# A minibinder against a four helix bundle protein

The target is a four helix bundle protein from Hyphomicrobiales: MDKKSEPIRDYRDLIVWQEAMDIAEDVYRLTKQLPRDELFGMASQLRRCAASIPANIAEGWGRGQRRPFIQFLRIAQGSLKELETHLALCVRVSLLESSEVSRVNERCSRLGKRLVQYVRSLDIGPEP

The starting design is a 91-residue minibinder: SDDDDADARALFRRLFPDPADYREYFEPLSNEEVRRVFRYTEVAIEEVFATVYDEAEEEGDGDEDDEDAIFERALLALRERVAAWIRARRQ

Predicted complex (target, then binder):
Amino acid sequence: MDKKSEPIRDYRDLIVWQEAMDIAEDVYRLTKQLPRDELFGMASQLRRCAASIPANIAEGWGRGQRRPFIQFLRIAQGSLKELETHLALCVRVSLLESSEVSRVNERCSRLGKRLVQYVRSLDIGPEP
Amino acid sequence: SDDDDADARALFRRLFPDPADYREYFEPLSNEEVRRVFRYTEVAIEEVFATVYDEAEEEGDGDEDDEDAIFERALLALRERVAAWIRARRQ
Repeated sequence: MDKKSEPIRDYRDLIVWQEAMDIAEDVYRLTKQLPRDELFGMASQLRRCAASIPANIAEGWGRGQRRPFIQFLRIAQGSLKELETHLALCVRVSLLESSEVSRVNERCSRLGKRLVQYVRSLDIGPEP
Repeated sequence: SDDDDADARALFRRLFPDPADYREYFEPLSNEEVRRVFRYTEVAIEEVFATVYDEAEEEGDGDEDDEDAIFERALLALRERVAAWIRARRQ
């Protein structure tokens, strides 16, 4: 019976996880161009926020229960907003150009909308 | 646990508000089978919602569609997708 669930293998089949991984890859690539004195500053913060998003999606899936899954999706939403804030700060202080972050920001916006919709669909509450 | 199984069934009672539909699709299922439907539903949500939201955007009916109305259309489409999946497994 488990072999017949191929479309639903694990968290790797989730679009939100796949998009979060794409964002993390972009962030790791982007942060390689930051100055060396940001290695333990902004580069570290960006990478940690970016990696946290897919990690929390995967952990929530691993719990196998609706309410814990919602909880971890909301943590991923928080990490996504933190990442967006750090990217915006990098542009405002000229560590990155606006054109350099536009693709990552677009992907963050799309993932944010998917996460809101996903949480909302899972959190429609019990019938009395 | 029993609370978690009841919670999953509660989601599906919301998704299938017609009691006849819930009886047809979920009452015959063991808790383990309901958990498998829930796992499918987690993936199906993403596909269905992407489709419905893309269609709403293409229709562009000028009042920028109420988010709640689009969400309700997505829930209806999800209900049909989940029901079809359950039926296919009854072969």

The site runs from the target's Leu14 and Ile15, across an aromatic patch of Trp61, Phe69 and Tyr118, to the end of its C-terminal helix at Ser121 and Leu122. Target residues Arg66, Arg67 and Arg120 put positive charge around the edges. The binder lays helix 3 across the middle, with helix 1 against the target's Arg66 and C-terminal tail, and helix 4 beside its Arg120.

All structures and binding effects here, however plausible, are computed predictions and have not been measured. Each round mutates the working design, the best sequence up to that point.

## The flanking helices and the central helix

In round 1, Phe71Gln/Arg89Trp is predicted to make the design bind the target worse. Both positions lie on helix 4, where Phe71 rests against the target's Arg120, Ser121 and Ile124, while Arg89 only grazes its Met1. The variant cannot be placed reliably on the target. Losing the phenyl ring is a plausible cause, but the two mutations are not tested separately.

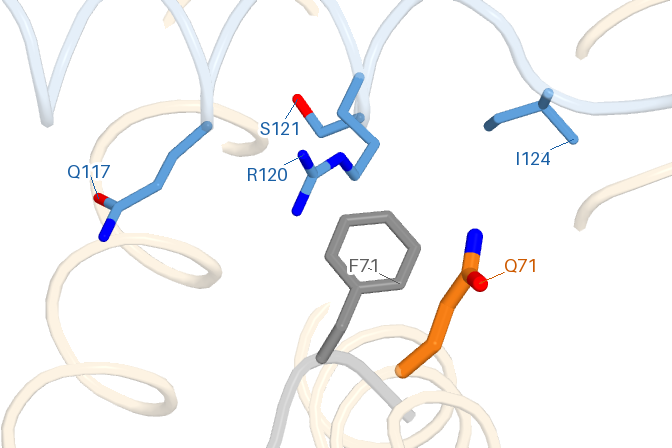
Phe71Gln beside target Gln117, Arg120, Ser121 and Ile124, with the old side chain gray, the new one orange and target residues blue. These views use one predicted model apiece and draw its polar contacts as dashes; the discussion ignores those that don't recur across predictions.

In the Arg39Phe variant of round 2, the binder's predicted hold on the target is weaker. Arg39, on helix 3, lies against target Trp61 and hydrogen-bonds to its backbone. No dependable pose emerges for the variant, so we can only infer that a rigid ring fits here less well than a flexible chain.

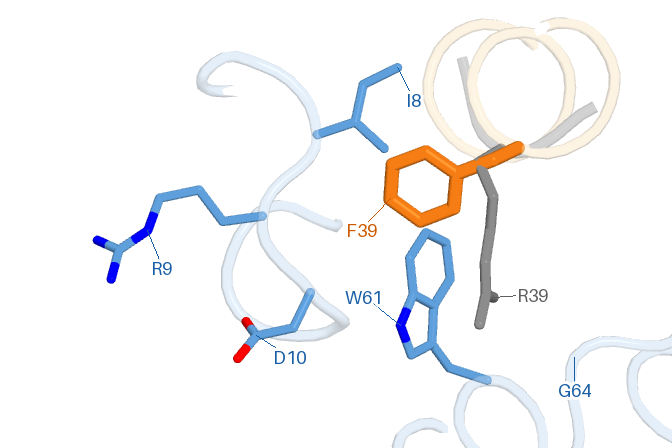
Arg39Phe, laid onto the earlier design's pose, near target Ile8, Arg9, Trp61 and Gly64.

For Leu11Ile in round 3, computed binding is weakened relative to the working design. Either side chain at this helix 1 position touches target Arg66 and Ile124, although elsewhere binder Phe71 loses touch with target Ser121. Isoleucine branches closer to the backbone, which may alter how the binder seats itself.

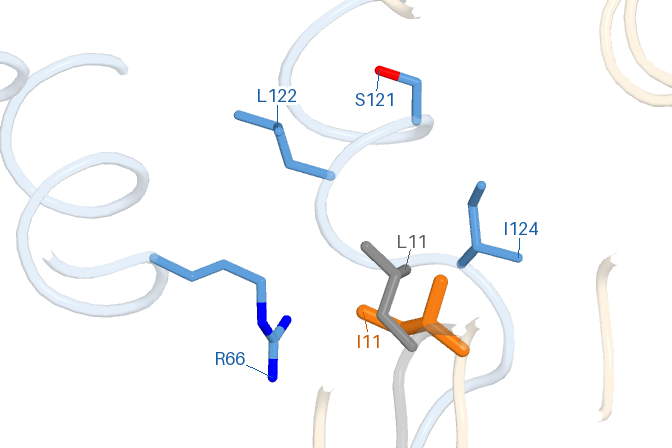
Leu11Ile among target Arg66, Ser121, Leu122 and Ile124.

The complex between the target and round 4's Glu46Arg variant is predicted to be less tight than that of the working design. Glu46, on helix 3, sits against target Leu14 and Ile15 and hydrogen-bonds to the backbone of Ile15 and Val16. Arginine is longer and oppositely charged, and may be hard to accommodate there, though the variant yields no trustworthy pose to inspect. The starting sequence remains the working design.

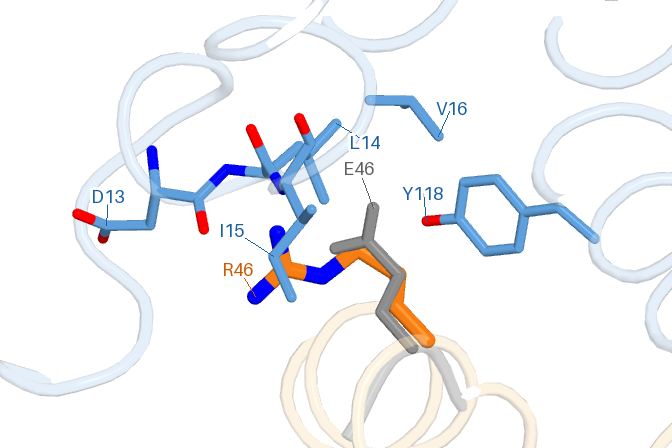
Glu46Arg, laid onto the earlier design's pose, near target Leu14, Ile15, Val16 and Tyr118.

## The aromatic patch and its neighbours

In round 5, Asp4Glu/Glu42Leu is predicted to make the design bind far better, and this becomes the working design. On helix 1, residue 4 touches target Gln65 before and after. On helix 3, Leu42 keeps the glutamate's contacts with target Trp61 and Phe69 and its backbone hydrogen bond to Tyr118, and also reaches target Leu122. Burying a carboxylate among nonpolar side chains is costly, so removing it is an attractive explanation, but the gain belongs to the pair.

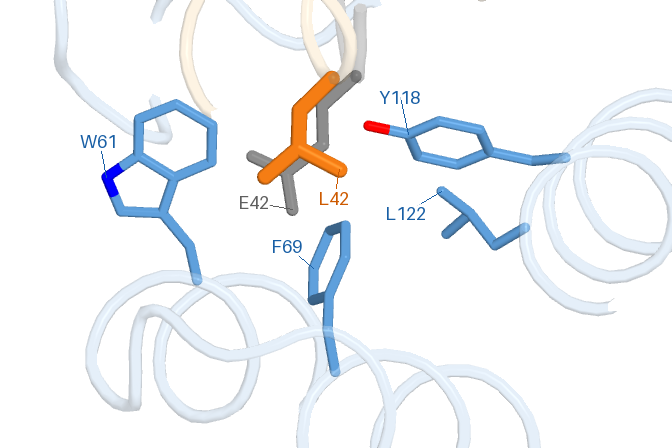
Glu42Leu against target Trp61, Phe69, Tyr118 and Leu122.

In the Glu46Tyr/Glu67Arg variant of round 6, the binder's modelled hold is weaker. Tyr46 gives up the hydrogen bonds to the target backbone, bonding instead to target Glu19 and reaching Arg114. Residue 67, on helix 4, only brushes target Arg120 in either form, but now carries the same charge. The added bulk, the charge reversal or both could be responsible.

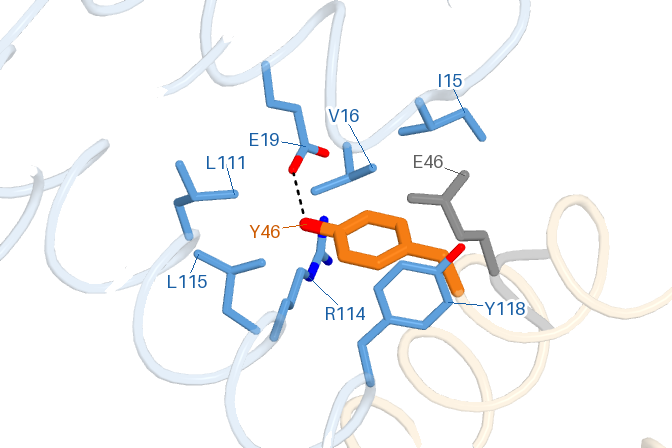
Glu46Tyr with target Ile15, Val16, Glu19, Arg114 and Tyr118.

For Phe38Tyr/Glu46Trp in round 7, predicted binding is greatly weakened relative to the working design. On helix 3, Tyr38 adds a hydrogen bond to the backbone of target Arg66 but leaves Gln65. Trp46 pushes toward the target's Trp61, Phe69 and Leu73. Meanwhile binder Leu42 loses its hydrogen bond to target Tyr118 and its contact with Leu122, and binder Ile45 comes off that same tyrosine. The new contacts seem to come at the expense of the existing fit.

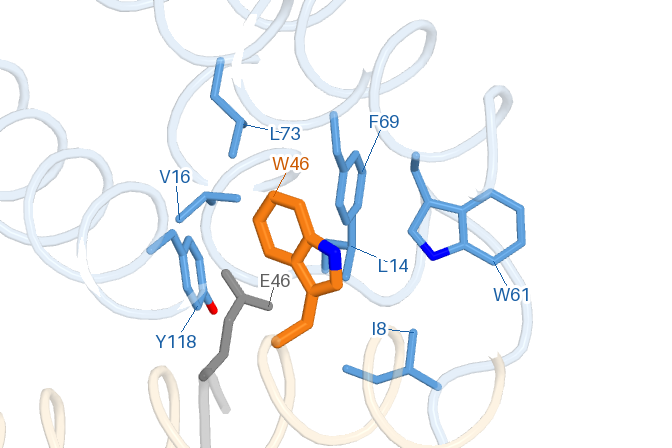
Glu46Trp with target Leu14, Val16, Trp61, Phe69, Leu73 and Tyr118.

## The polar rim and the target's tail

The complex with round 8's Asp7Tyr variant is expected to be far less tight than that of the working design. Asp7, on helix 1, forms salt bridges with target Arg66 and Arg67. A neutral tyrosine cannot replace those, and the variant finds no convincing position on the target, which suggests that this charge pairing helps anchor the binder.

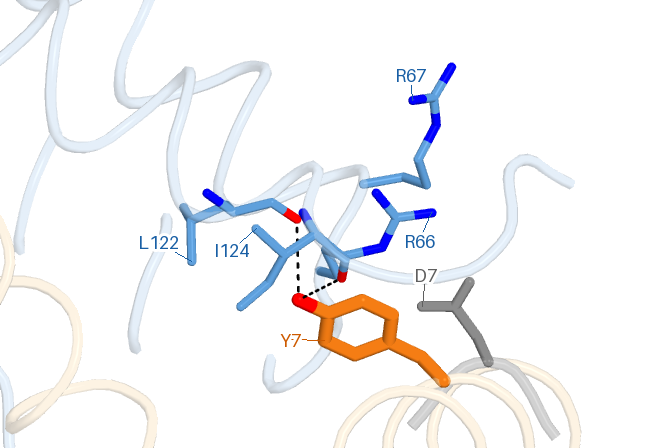
Asp7Tyr near target Arg66, Arg67, Leu122 and Ile124.

In round 9, Tyr53Phe makes essentially no difference to predicted binding. Either ring on helix 3 leans on target Gln117, so the hydroxyl appears dispensable. The working design keeps its tyrosine.

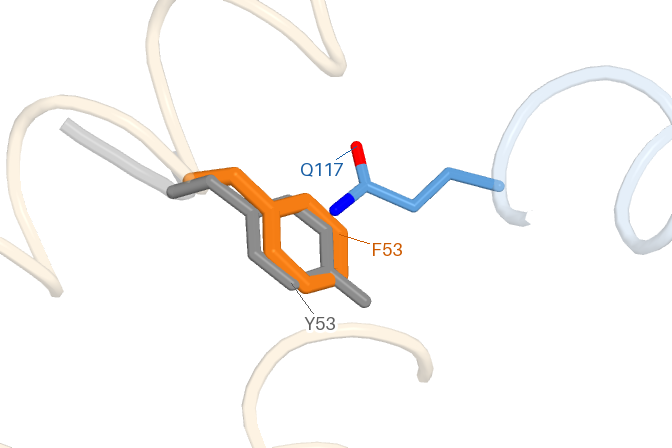
Tyr53Phe beside target Gln117.

In the Arg14Tyr/Glu67Thr variant of round 10, the binder's computed hold is weaker. Arg14 reaches from helix 1 to the target's tail, touching Ile124 and Glu127 and hydrogen-bonding to the Gly125 backbone. Tyrosine lies against Ile124 and Gly125, but loses the hydrogen bond and the Glu127 contact. An acidic tail with exposed carbonyls may well prefer arginine, although binder residue 67 also loses its faint contacts and could share the blame.

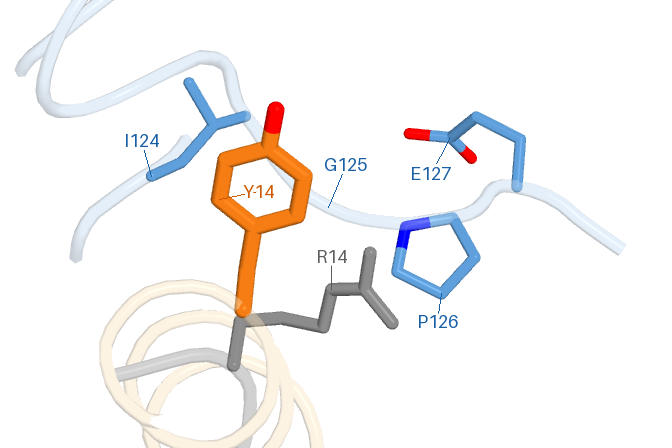
Arg14Tyr along target Ile124, Gly125, Pro126 and Glu127.

## Along the target's C-terminal helix

For Phe38Val/Phe49Pro in round 11, modelled binding is greatly weakened relative to the working design. These helix 3 rings had met the target at Gln65 and Arg66, and at Ser121, respectively, and without them no reliable pose is found. Proline also lacks the amide hydrogen a helix needs, so the central helix itself may be distorted.

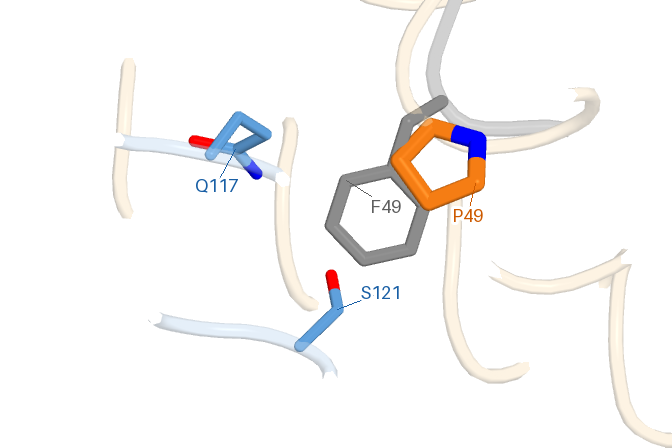
Phe49Pro opposite target Gln117 and Ser121.

The complex with round 12's Glu46Tyr/Ala50Trp variant is predicted to be far less tight than that of the working design. This time Tyr46 retains the hydrogen bonds to the backbone of target Ile15 and Val16. One turn along helix 3, Trp50 covers target Ile15, Val16 and Arg114, where alanine hardly reached the surface. The contacts do not explain the loss, though crowding by two large rings is possible.

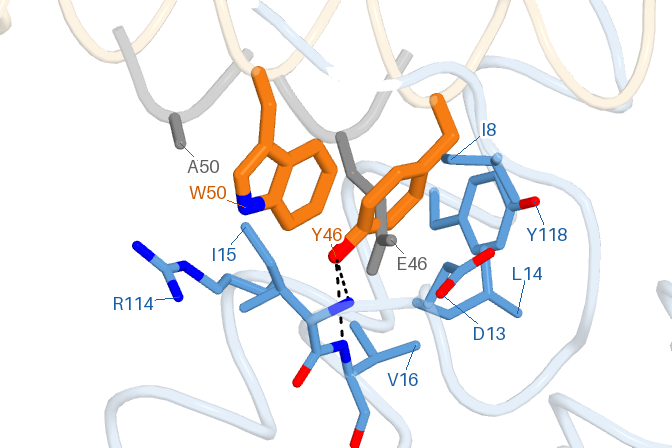
Glu46Tyr/Ala50Trp with target Leu14, Ile15, Val16, Arg114 and Tyr118.

In round 13, Phe49Tyr/Gln91Arg is predicted to make the design bind worse. The ring at 49 shifts from target Ser121 to Gln117, while residue 91, at the binder's C terminus, makes no lasting contact in either form. That points toward the added hydroxyl, without isolating it.

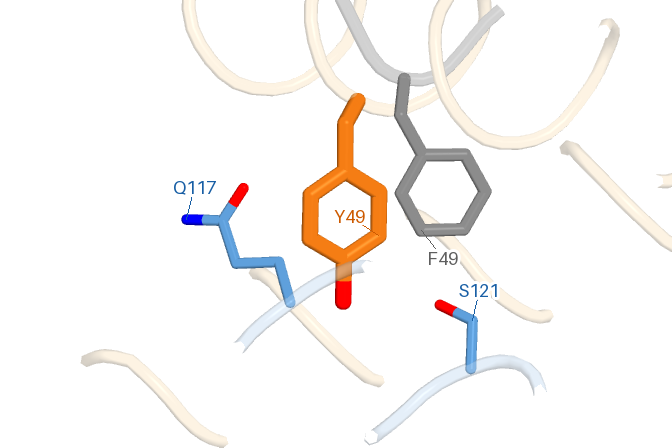
Phe49Tyr beside target Gln117 and Ser121.

In the Leu11Trp variant of round 14, the binder's predicted hold is stronger, and the mutation joins the working design. Trp11 stays against target Arg66, exchanges Ile124 for Leu122, and hydrogen-bonds to the backbone of Ser121 and Leu122. Binder Leu15 now covers target Ile124, and binder Arg39 regains contact with target Trp61. The end of a helix exposes carbonyls, and the indole probably suits this spot by offering both a broad face and an NH donor, which leucine and isoleucine side chains lack.

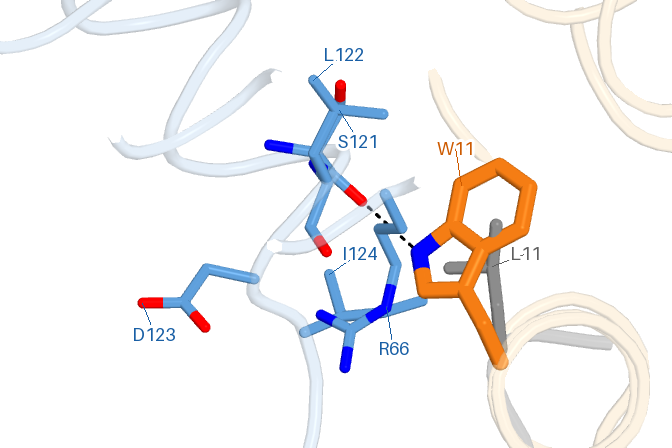
Leu11Trp with target Arg66, Ser121, Leu122, Asp123 and Ile124.

## Helix 3 between target Trp61 and Ile15

For Arg36Ala/Leu42Gln in round 15, computed binding is about unchanged, and the working design stays as it is. Residue 36 on helix 3 has no persistent target contact before or after. Gln42 keeps target Trp61 and Phe69 and the backbone hydrogen bond to Tyr118, while binder Phe38 takes over the contact with target Leu122. Since glutamine is close to glutamate in shape, this hints that being uncharged matters more at 42 than being strongly hydrophobic.

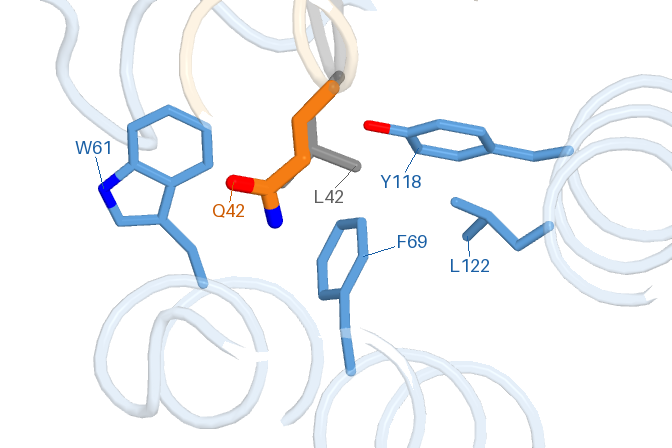
Leu42Gln against target Trp61, Phe69, Tyr118 and Leu122.

The complex with round 16's Ala8Met/Glu46Ala variant is predicted to be tighter than that of the working design, and both mutations are carried forward. Met8, on helix 1, just skims target Gly64 and Gln65. Ala46 surrenders the glutamate's hydrogen bonds and only grazes target Ile15 and Tyr118. In return, binder Glu47 settles on target Ile15 and binder Asp54 forms a salt bridge with target Arg114. A small residue at 46 may let helix 3 seat better, which would fit the results with larger ones, but Met8 may contribute too.

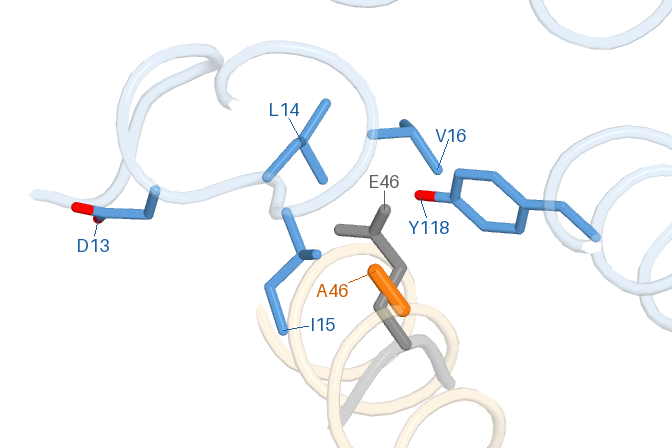
Glu46Ala near target Asp13, Leu14, Ile15, Val16 and Tyr118.

In round 17, Arg39Leu/Gln91Glu leaves predicted binding about the same and is not kept. Leu39 lies against target Trp61 as arginine did, and residue 91 still has no settled partner. A salt bridge from binder Arg89 to target Glu6 disappears at no evident net cost. Position 39 thus seems not to need a charge, tolerating an aliphatic chain where phenylalanine fared worse in an earlier background.

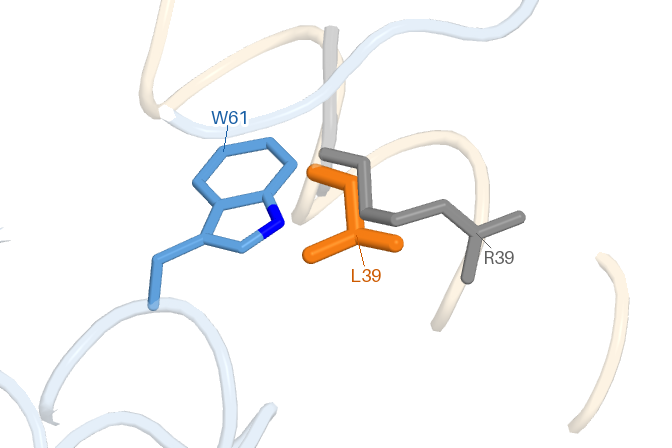
Arg39Leu beside target Trp61.

## The interface as a whole

The best design overall comes from round 16, carries Asp4Glu/Ala8Met/Leu11Trp/Glu42Leu/Glu46Ala, and is predicted to bind far better than the start, with a confidently modelled interface: SDDEDADMRAWFRRLFPDPADYREYFEPLSNEEVRRVFRYTLVAIAEVFATVYDEAEEEGDGDEDDEDAIFERALLALRERVAAWIRARRQ

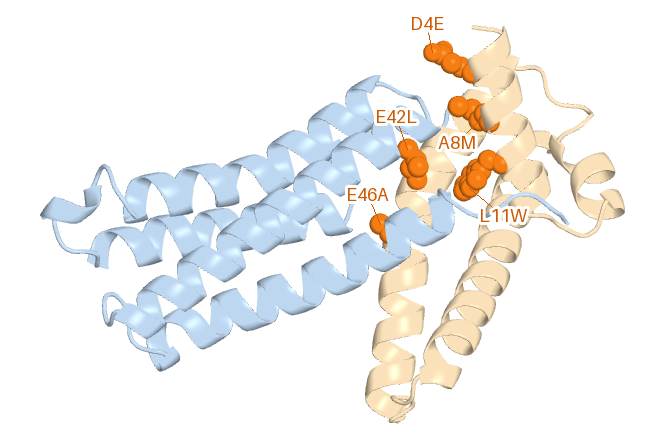
The whole final complex, with the target pale blue, the binder pale orange and the side chains that differ from the start as orange spheres.

On the central helix, the predictions favor an uncharged residue at binder position 42, leucine or glutamine, against the target's Trp61 and Phe69, and a small one at 46, although both preferences rest on paired mutations. They also favor keeping phenylalanine at 38 and 49, and at 71 on helix 4, again on paired evidence. Position 53 accepts tyrosine or phenylalanine, and 39 arginine or leucine.

On helix 1, they favor aspartate at 7 to meet target Arg66 and Arg67, tryptophan at 11 to engage the end of the target's C-terminal helix, and probably arginine at 14 for its tail. Acidic binder residues at 54, 67 and 68 complement target Arg114 and Arg120 in the final model.

The changes to avoid, by these predictions, are large side chains at 46, alone or with another at 50, phenylalanine at 39, isoleucine at 11, proline within helix 3 and loss of the acid at 7. Bulk seems to help where it also satisfies the target's backbone without displacing its neighbours, and additional contacts alone are a poor guide to predicted binding.